Client: My target is 7,8-dihydroneopterin aldolase from Alphaproteobacteria, a folate-pathway enzyme.

Target sequence: MYRIFVRDLVLFVEVGVYESEKNRQQRIRLNIELDCEDTIAAAQDRIRGVVCYFSVVERIRAMLAEGHINLIETVADRAALLCLEDTRVHEARVTVEKLDVLDDAASVGVTVSRRR

Starting nanobody: EVQLQESGGGLVQAGGSLRLSCAASGSTSGIIITGWYRQAPGKQREVVAVIYRLGRLQYVDSVKGRFTISRDNAKNTVYLQMNSLKPEDTAVYYCNVLYRNGTLRDEWGKGTLVTVSS

Computed backbone of the complex, before any changes:
């Protein structure tokens, strides 16, 4: 197993259940960890032989751009399931945080883990 | 630490233009996102436009095609060119930087008022 991570990815998305959160974008922060089948030696220094973190991020951006999502739990769940679409990913852990909700907390958030 | 100086707000008639500036000073090498937010009376602050360190841009849909964010790296300054202004654009506009100094941190400007009269 090797682990891919994306640390402190900040995106501007439509998310939240309250009317004040509709029709506007807010900052969320994602932290992603993927436990992947160890194909490093077989990959022979080729990107196709390993899980591509750039592709993971772009697919998540595309999913979030499709429309408003009510719950950050749903964002985390969908992002984790997207990561598992690559069969070399055995476990995906996704943390999603809202950064601008509480004056006296750095963030509020959720972590979702999904296994194959 | 990063310090921000905003300028360029004012009163303008609908259809007019303004250019906002946000000059950053101090430890600017850690900046990863610079952006413009706005807050209208009785509303929550909302993102308007951002520029990422490597050049990726993002706009809220209501300003696409009318507003342009740009950066002058030599001056550590980010601009918001606002064209075809509407009364709905009336708000206090804030500059924000997100930067890494050990941890991920925010710095906010004091805001500059933009008033668009009909």

Where is the site?

Consultant: It spans target strands carrying V10, F12 and R27, loops with D8, R24 and Q25, and helical E58 and R61. Numbering is sequential along each chain, not an antibody scheme. All structures and binding effects here are computed, not observed.

Client: Is predicted binding lower or higher after V50L+Y52G+D106Y?

Consultant: Much lower, with no reliable pose. In the parent sequence, CDR2's V50 and Y52 pack against target F12, Y52 hydrogen-bonds to target V10's backbone, and CDR3's D106 forms a salt bridge with target R27. Losing the ring or the charge could each be costly.

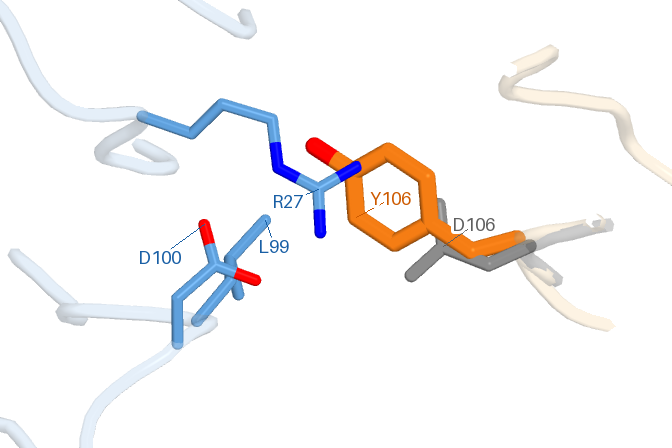
D106Y overlaid on the parent pose near target R27, L99 and D100, with the old side chain gray, the new orange and target residues blue. Throughout, dashed lines are the polar contacts of just the one model drawn; the discussion ignores those that don't recur across predictions.

Client: Would Y52T+L98V+R100K count as affinity-maturing?

Consultant: No, predicted affinity erodes sharply, and the pose is uncertain. Threonine may not reach where Y52 does, and valine shortens CDR3's L98, which rests on target V10. Lysine keeps the charge that pairs R100 with target D8.

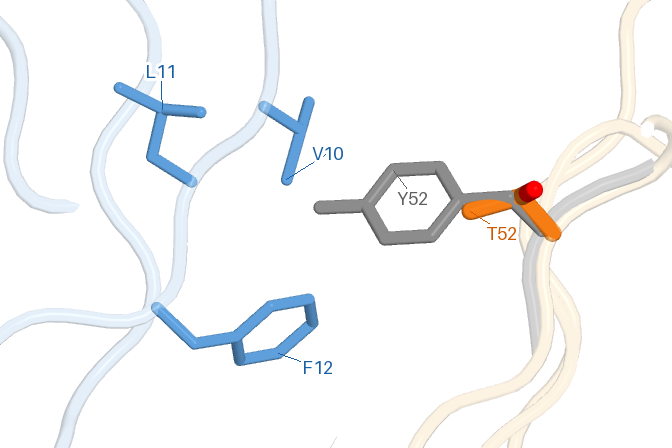
Y52T overlaid on the parent pose beside target V10, L11 and F12.

Client: Is Y52L+N96E expected to bind worse?

Consultant: Yes, far worse, without a dependable pose. Leucine is hydrophobic but cannot supply Y52's hydrogen bond. CDR3's N96 only grazes target R27, and a potentially complementary glutamate there does not rescue the mutant.

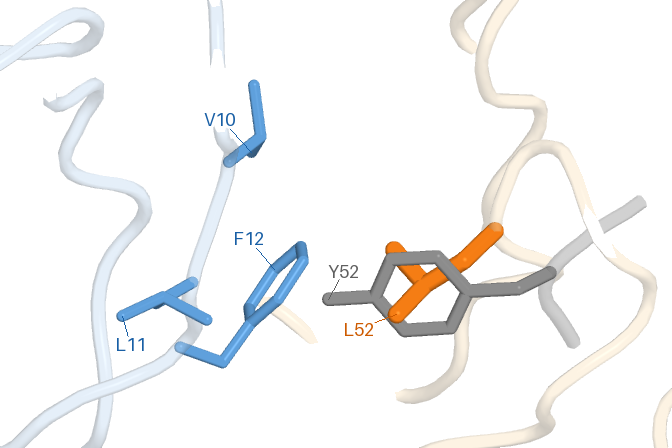
Y52L beside target V10, L11 and F12.

Client: Does I33T+R56V+N96L retain less predicted affinity than the parent sequence?

Consultant: Yes, much less, and its placement is unresolved. Threonine makes CDR1's I33 polar where it meets target V10 and F12. Valine removes CDR2's R56, which packs on target R61 despite their like charges, and leucine puts a nonpolar group near target R27. Any of these might be responsible.

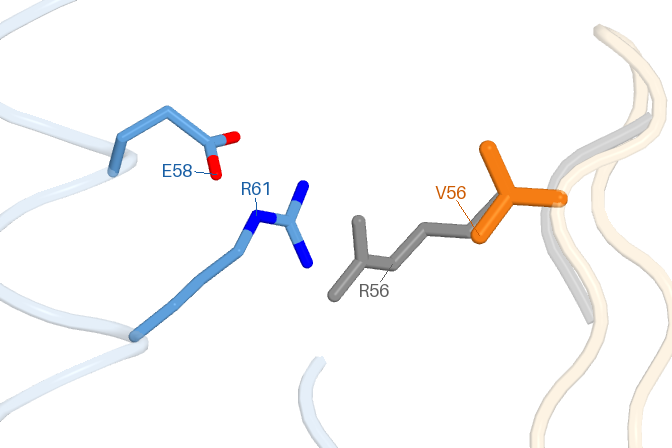
R56V overlaid on the parent pose near target E58 and R61.

Client: Is L98I+L104I predicted to outperform the parent sequence?

Consultant: No, it underperforms badly, with no trustworthy pose. These CDR3 leucines lie against target V10 and D8, respectively. Isoleucine is the same size but branches nearer the backbone, so shape may matter.

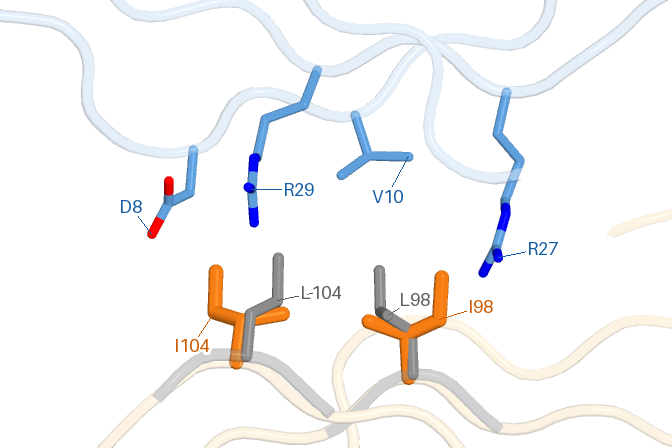
L98I+L104I overlaid on the parent pose near target D8, V10, R27 and R29.

Client: Does I33L+Q58I+R100Y lower or raise predicted binding?

Consultant: It raises it, so this becomes the parent sequence. L33 keeps the packing on target V10 and F12. At CDR2 position 58, hydrogen bonds to target Q25 and F12's backbone give way to light contact, and Y100 merely brushes target D8, losing the salt bridge. These contacts don't explain the gain, and no single mutation can be credited.

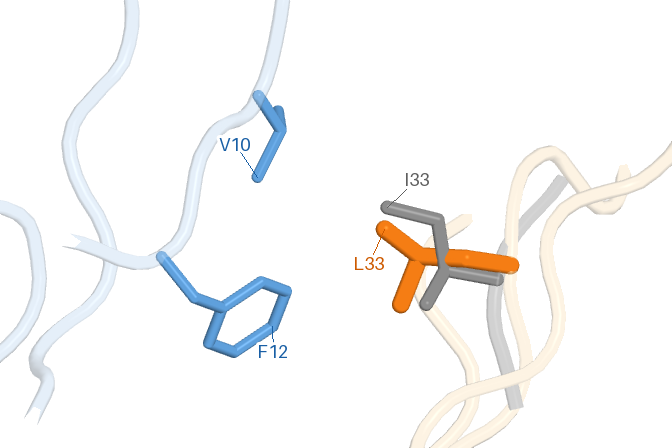
I33L beside target V10 and F12.

Client: Would I58S mature affinity?

Consultant: No, predicted affinity falls. Isoleucine skims target F12 and Q25, whereas serine reaches only Q25, and binder Y52 also loses its packing on F12. The larger side chain may help enclose that ring.

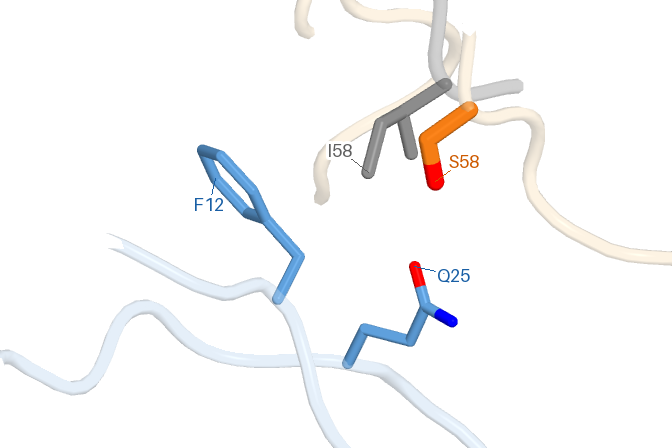
I58S near target F12 and Q25.

Client: Is L98M going to bind worse?

Consultant: No, it is predicted to bind better, and we keep it. Methionine retains the packing on target V10 and extends it to R27, while binder N96 gains a hydrogen bond to that arginine. A flexible, unbranched chain seems to suit this gap.

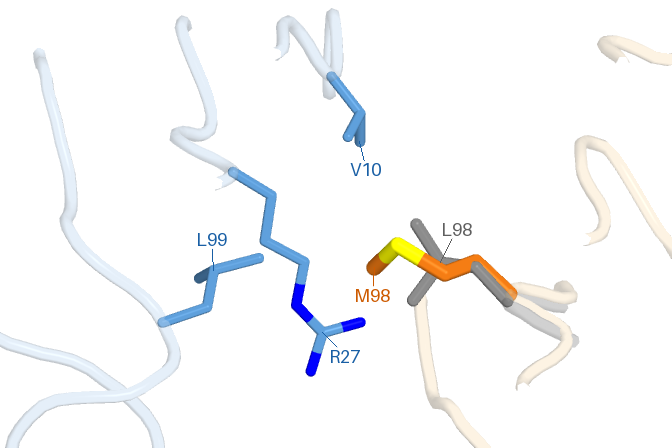
L98M among target V10, R27 and L99.

Client: Does L33W+I58D+D106T retain less affinity?

Consultant: Yes, far less in the predictions, which settle on no pose. Tryptophan may crowd target V10 and F12 where L33 fits, aspartate brings charge beside F12, and threonine gives up the salt bridge to target R27.

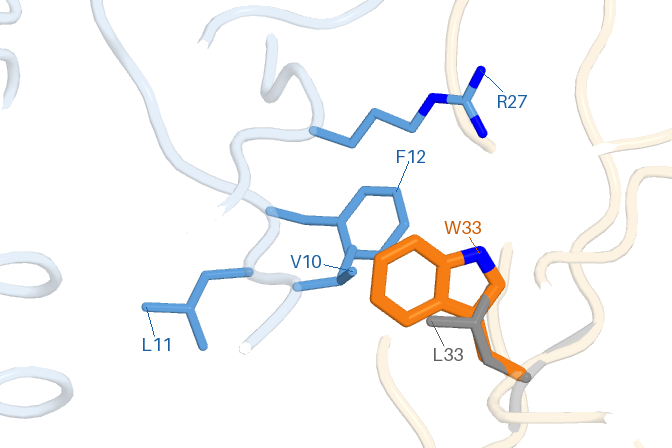
L33W overlaid on the parent pose near target V10, L11, F12 and R27.

Client: Is it fair to expect V50I+Y52R+L104F to outperform the parent sequence?

Consultant: No, it is predicted to fall far short and lacks a credible pose. Larger side chains replace V50 against target F12 and L104 against target D8, while arginine displaces the tyrosine bonded to target V10's backbone. Crowding or that lost bond could explain it.

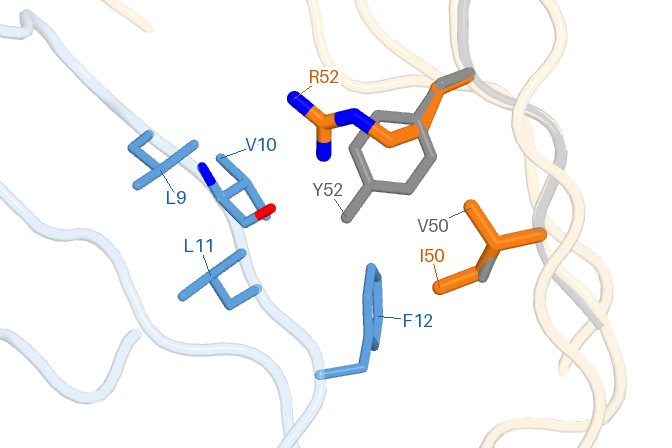
V50I and Y52R overlaid on the parent pose near target L9, V10, L11 and F12.

Client: Is predicted binding lower or higher after D106Q?

Consultant: Much lower, with no convincing pose. Glutamine is polar but neutral, so it cannot form D106's salt bridge with target R27. This lone mutation suggests the charge matters, consistent with the tyrosine and threonine mutants.

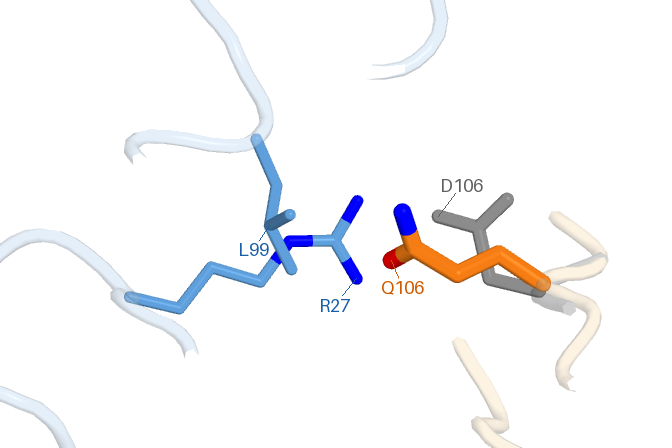
D106Q overlaid on the parent pose near target R27 and L99.

Client: Would I32R+T103G be considered affinity-maturing?

Consultant: Yes, predicted affinity improves, and both mutations are carried forward. CDR1 position 32 loses its faint touch on target V10, and CDR3 position 103 makes no lasting contact before or after. Framework Y37, however, now packs on target F12, so the benefit may be indirect.

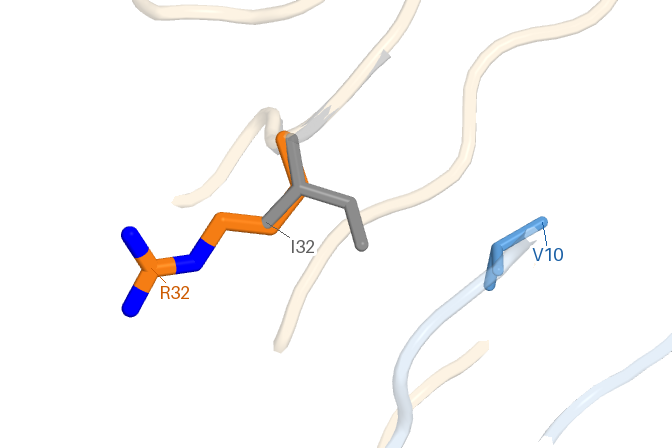
I32R near target V10.

Client: Will G30N bind worse?

Consultant: No, about equally in the predictions, so the parent sequence stays. Neither glycine nor asparagine at this CDR1 position holds a contact with the target.

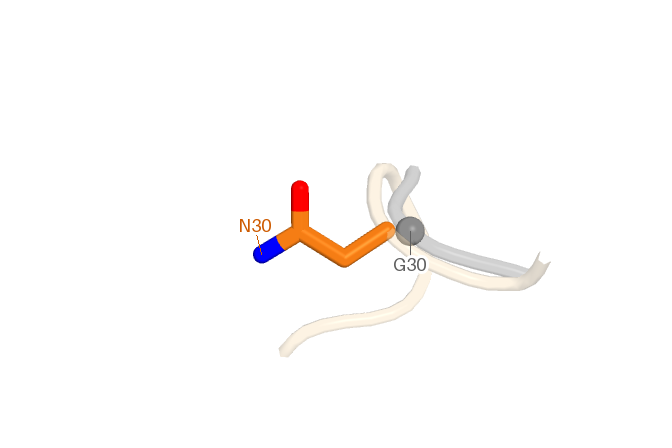
G30N, with no target residue close enough to draw.

Client: Does N101R retain less affinity?

Consultant: No, predicted affinity is about the same, and it is not adopted. This CDR3 position stays off the target either way. Framework Q44 picks up packing on target S20, without evident benefit.

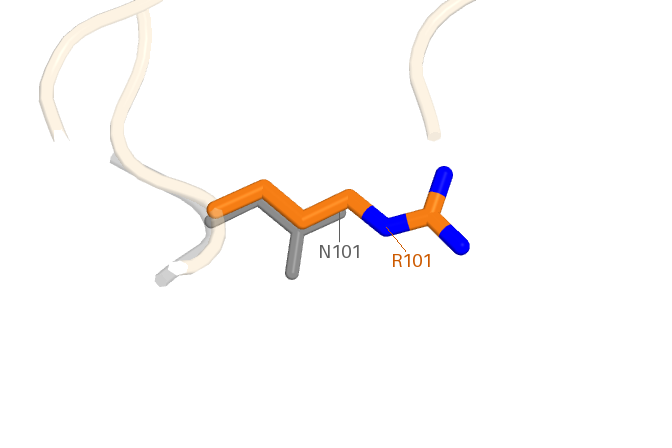
N101R, with no target residue near enough to show.

Client: Does V50G+Y52W+Y59V outperform the parent sequence?

Consultant: No, its predicted binding is far weaker. Glycine abandons V50's packing on target F12, tryptophan touches target V10 but loses the backbone hydrogen bond, and CDR2 position 59 stops grazing target Q25. Binder Y37 also leaves F12, and binder R56 loses both its packing on target R61 and the parent's salt bridge to target E58.

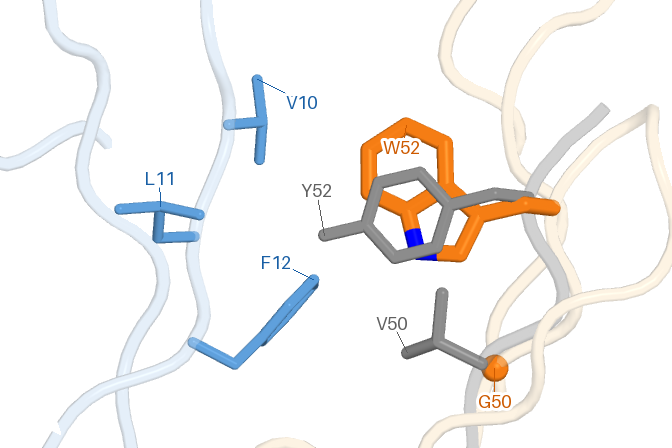
V50G and Y52W beside target V10, L11 and F12.

Client: Is predicted binding lower or higher after G30N+N101R?

Consultant: Neither; it is essentially unchanged, so the parent sequence stands. Together, as separately, these residues form no stable contact with the target.

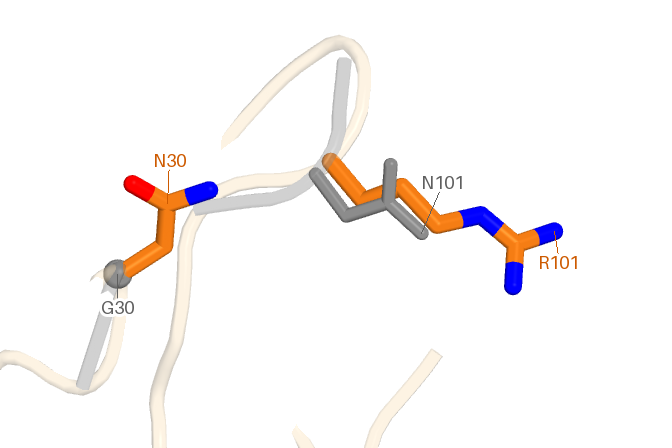
G30N+N101R, with no target residue within drawing range.

Client: Would Y52L+R56Y mature affinity?

Consultant: No, predicted affinity drops steeply. Both positions disengage, losing the hydrogen bond to target V10 and the contacts with target E58 and R61. Binder L33 also slips off target F12, and new packing of binder Q44 on target R24 does not compensate. Leucine lacks the hydroxyl and tyrosine the charge that these spots appear to favor.

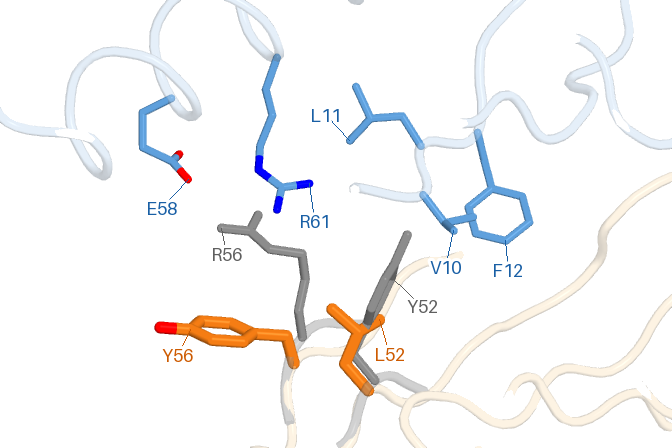
Y52L+R56Y near target V10, L11, F12, E58 and R61.

Client: Is R105E going to bind worse?

Consultant: No, it is predicted to bind about equally, and is not kept. Neither residue at this CDR3 position engages the target steadily, which may be why reversing the charge matters so little.

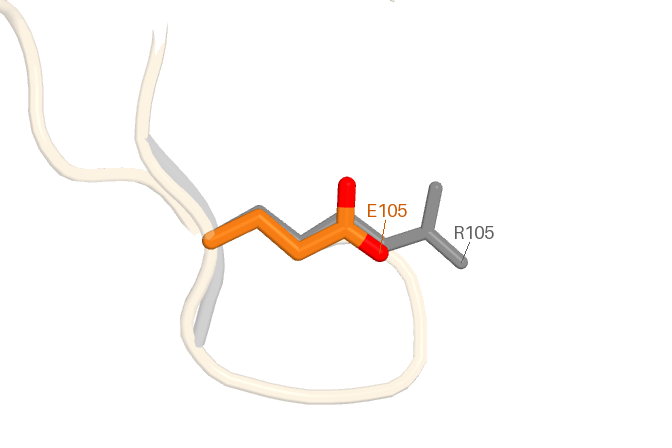
R105E, with no target residue close enough to appear.

Client: Which design is best overall?

Consultant: The one carrying I32R+I33L+Q58I+L98M+R100Y+T103G. Its predicted binding is far better than the start's, with moderate confidence in the interface.

Final sequence: EVQLQESGGGLVQAGGSLRLSCAASGSTSGIRLTGWYRQAPGKQREVVAVIYRLGRLIYVDSVKGRFTISRDNAKNTVYLQMNSLKPEDTAVYYCNVMYYNGGLRDEWGKGTLVTVSS

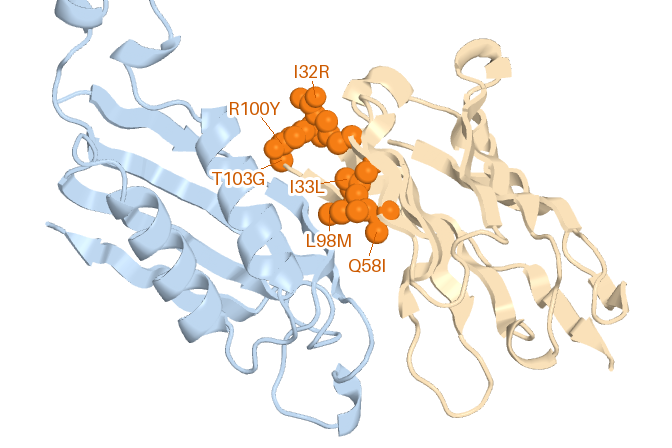
The final complex, with the target pale blue, the binder pale orange and side chains that differ from the start as orange spheres.

Client: What does this target want from a binder?

Consultant: The predictions favor a hydrophobic cradle for target F12, built from binder L33, Y37, V47 and V50, with isoleucine preferred to serine at nearby 58. They favor flexible M98 across target V10 and R27, and negative D106 pairing with R27, supported by a hydrogen bond from N96.

Around that core, binder Y52 hydrogen-bonds to target V10's backbone, positive R56 pairs with target E58, and Q44 hydrogen-bonds to target R24. Y100 and L104 cover target D8, with Y100 now hydrogen-bonding to it. Binder positions 30, 101 and 105 appear tolerant.

The predictions argue against neutralizing D106 or shrinking I58 to serine. Replacing Y52 or R56, resizing V50, or placing valine or isoleucine at 98 also looks risky, though those mutations appear only in combinations.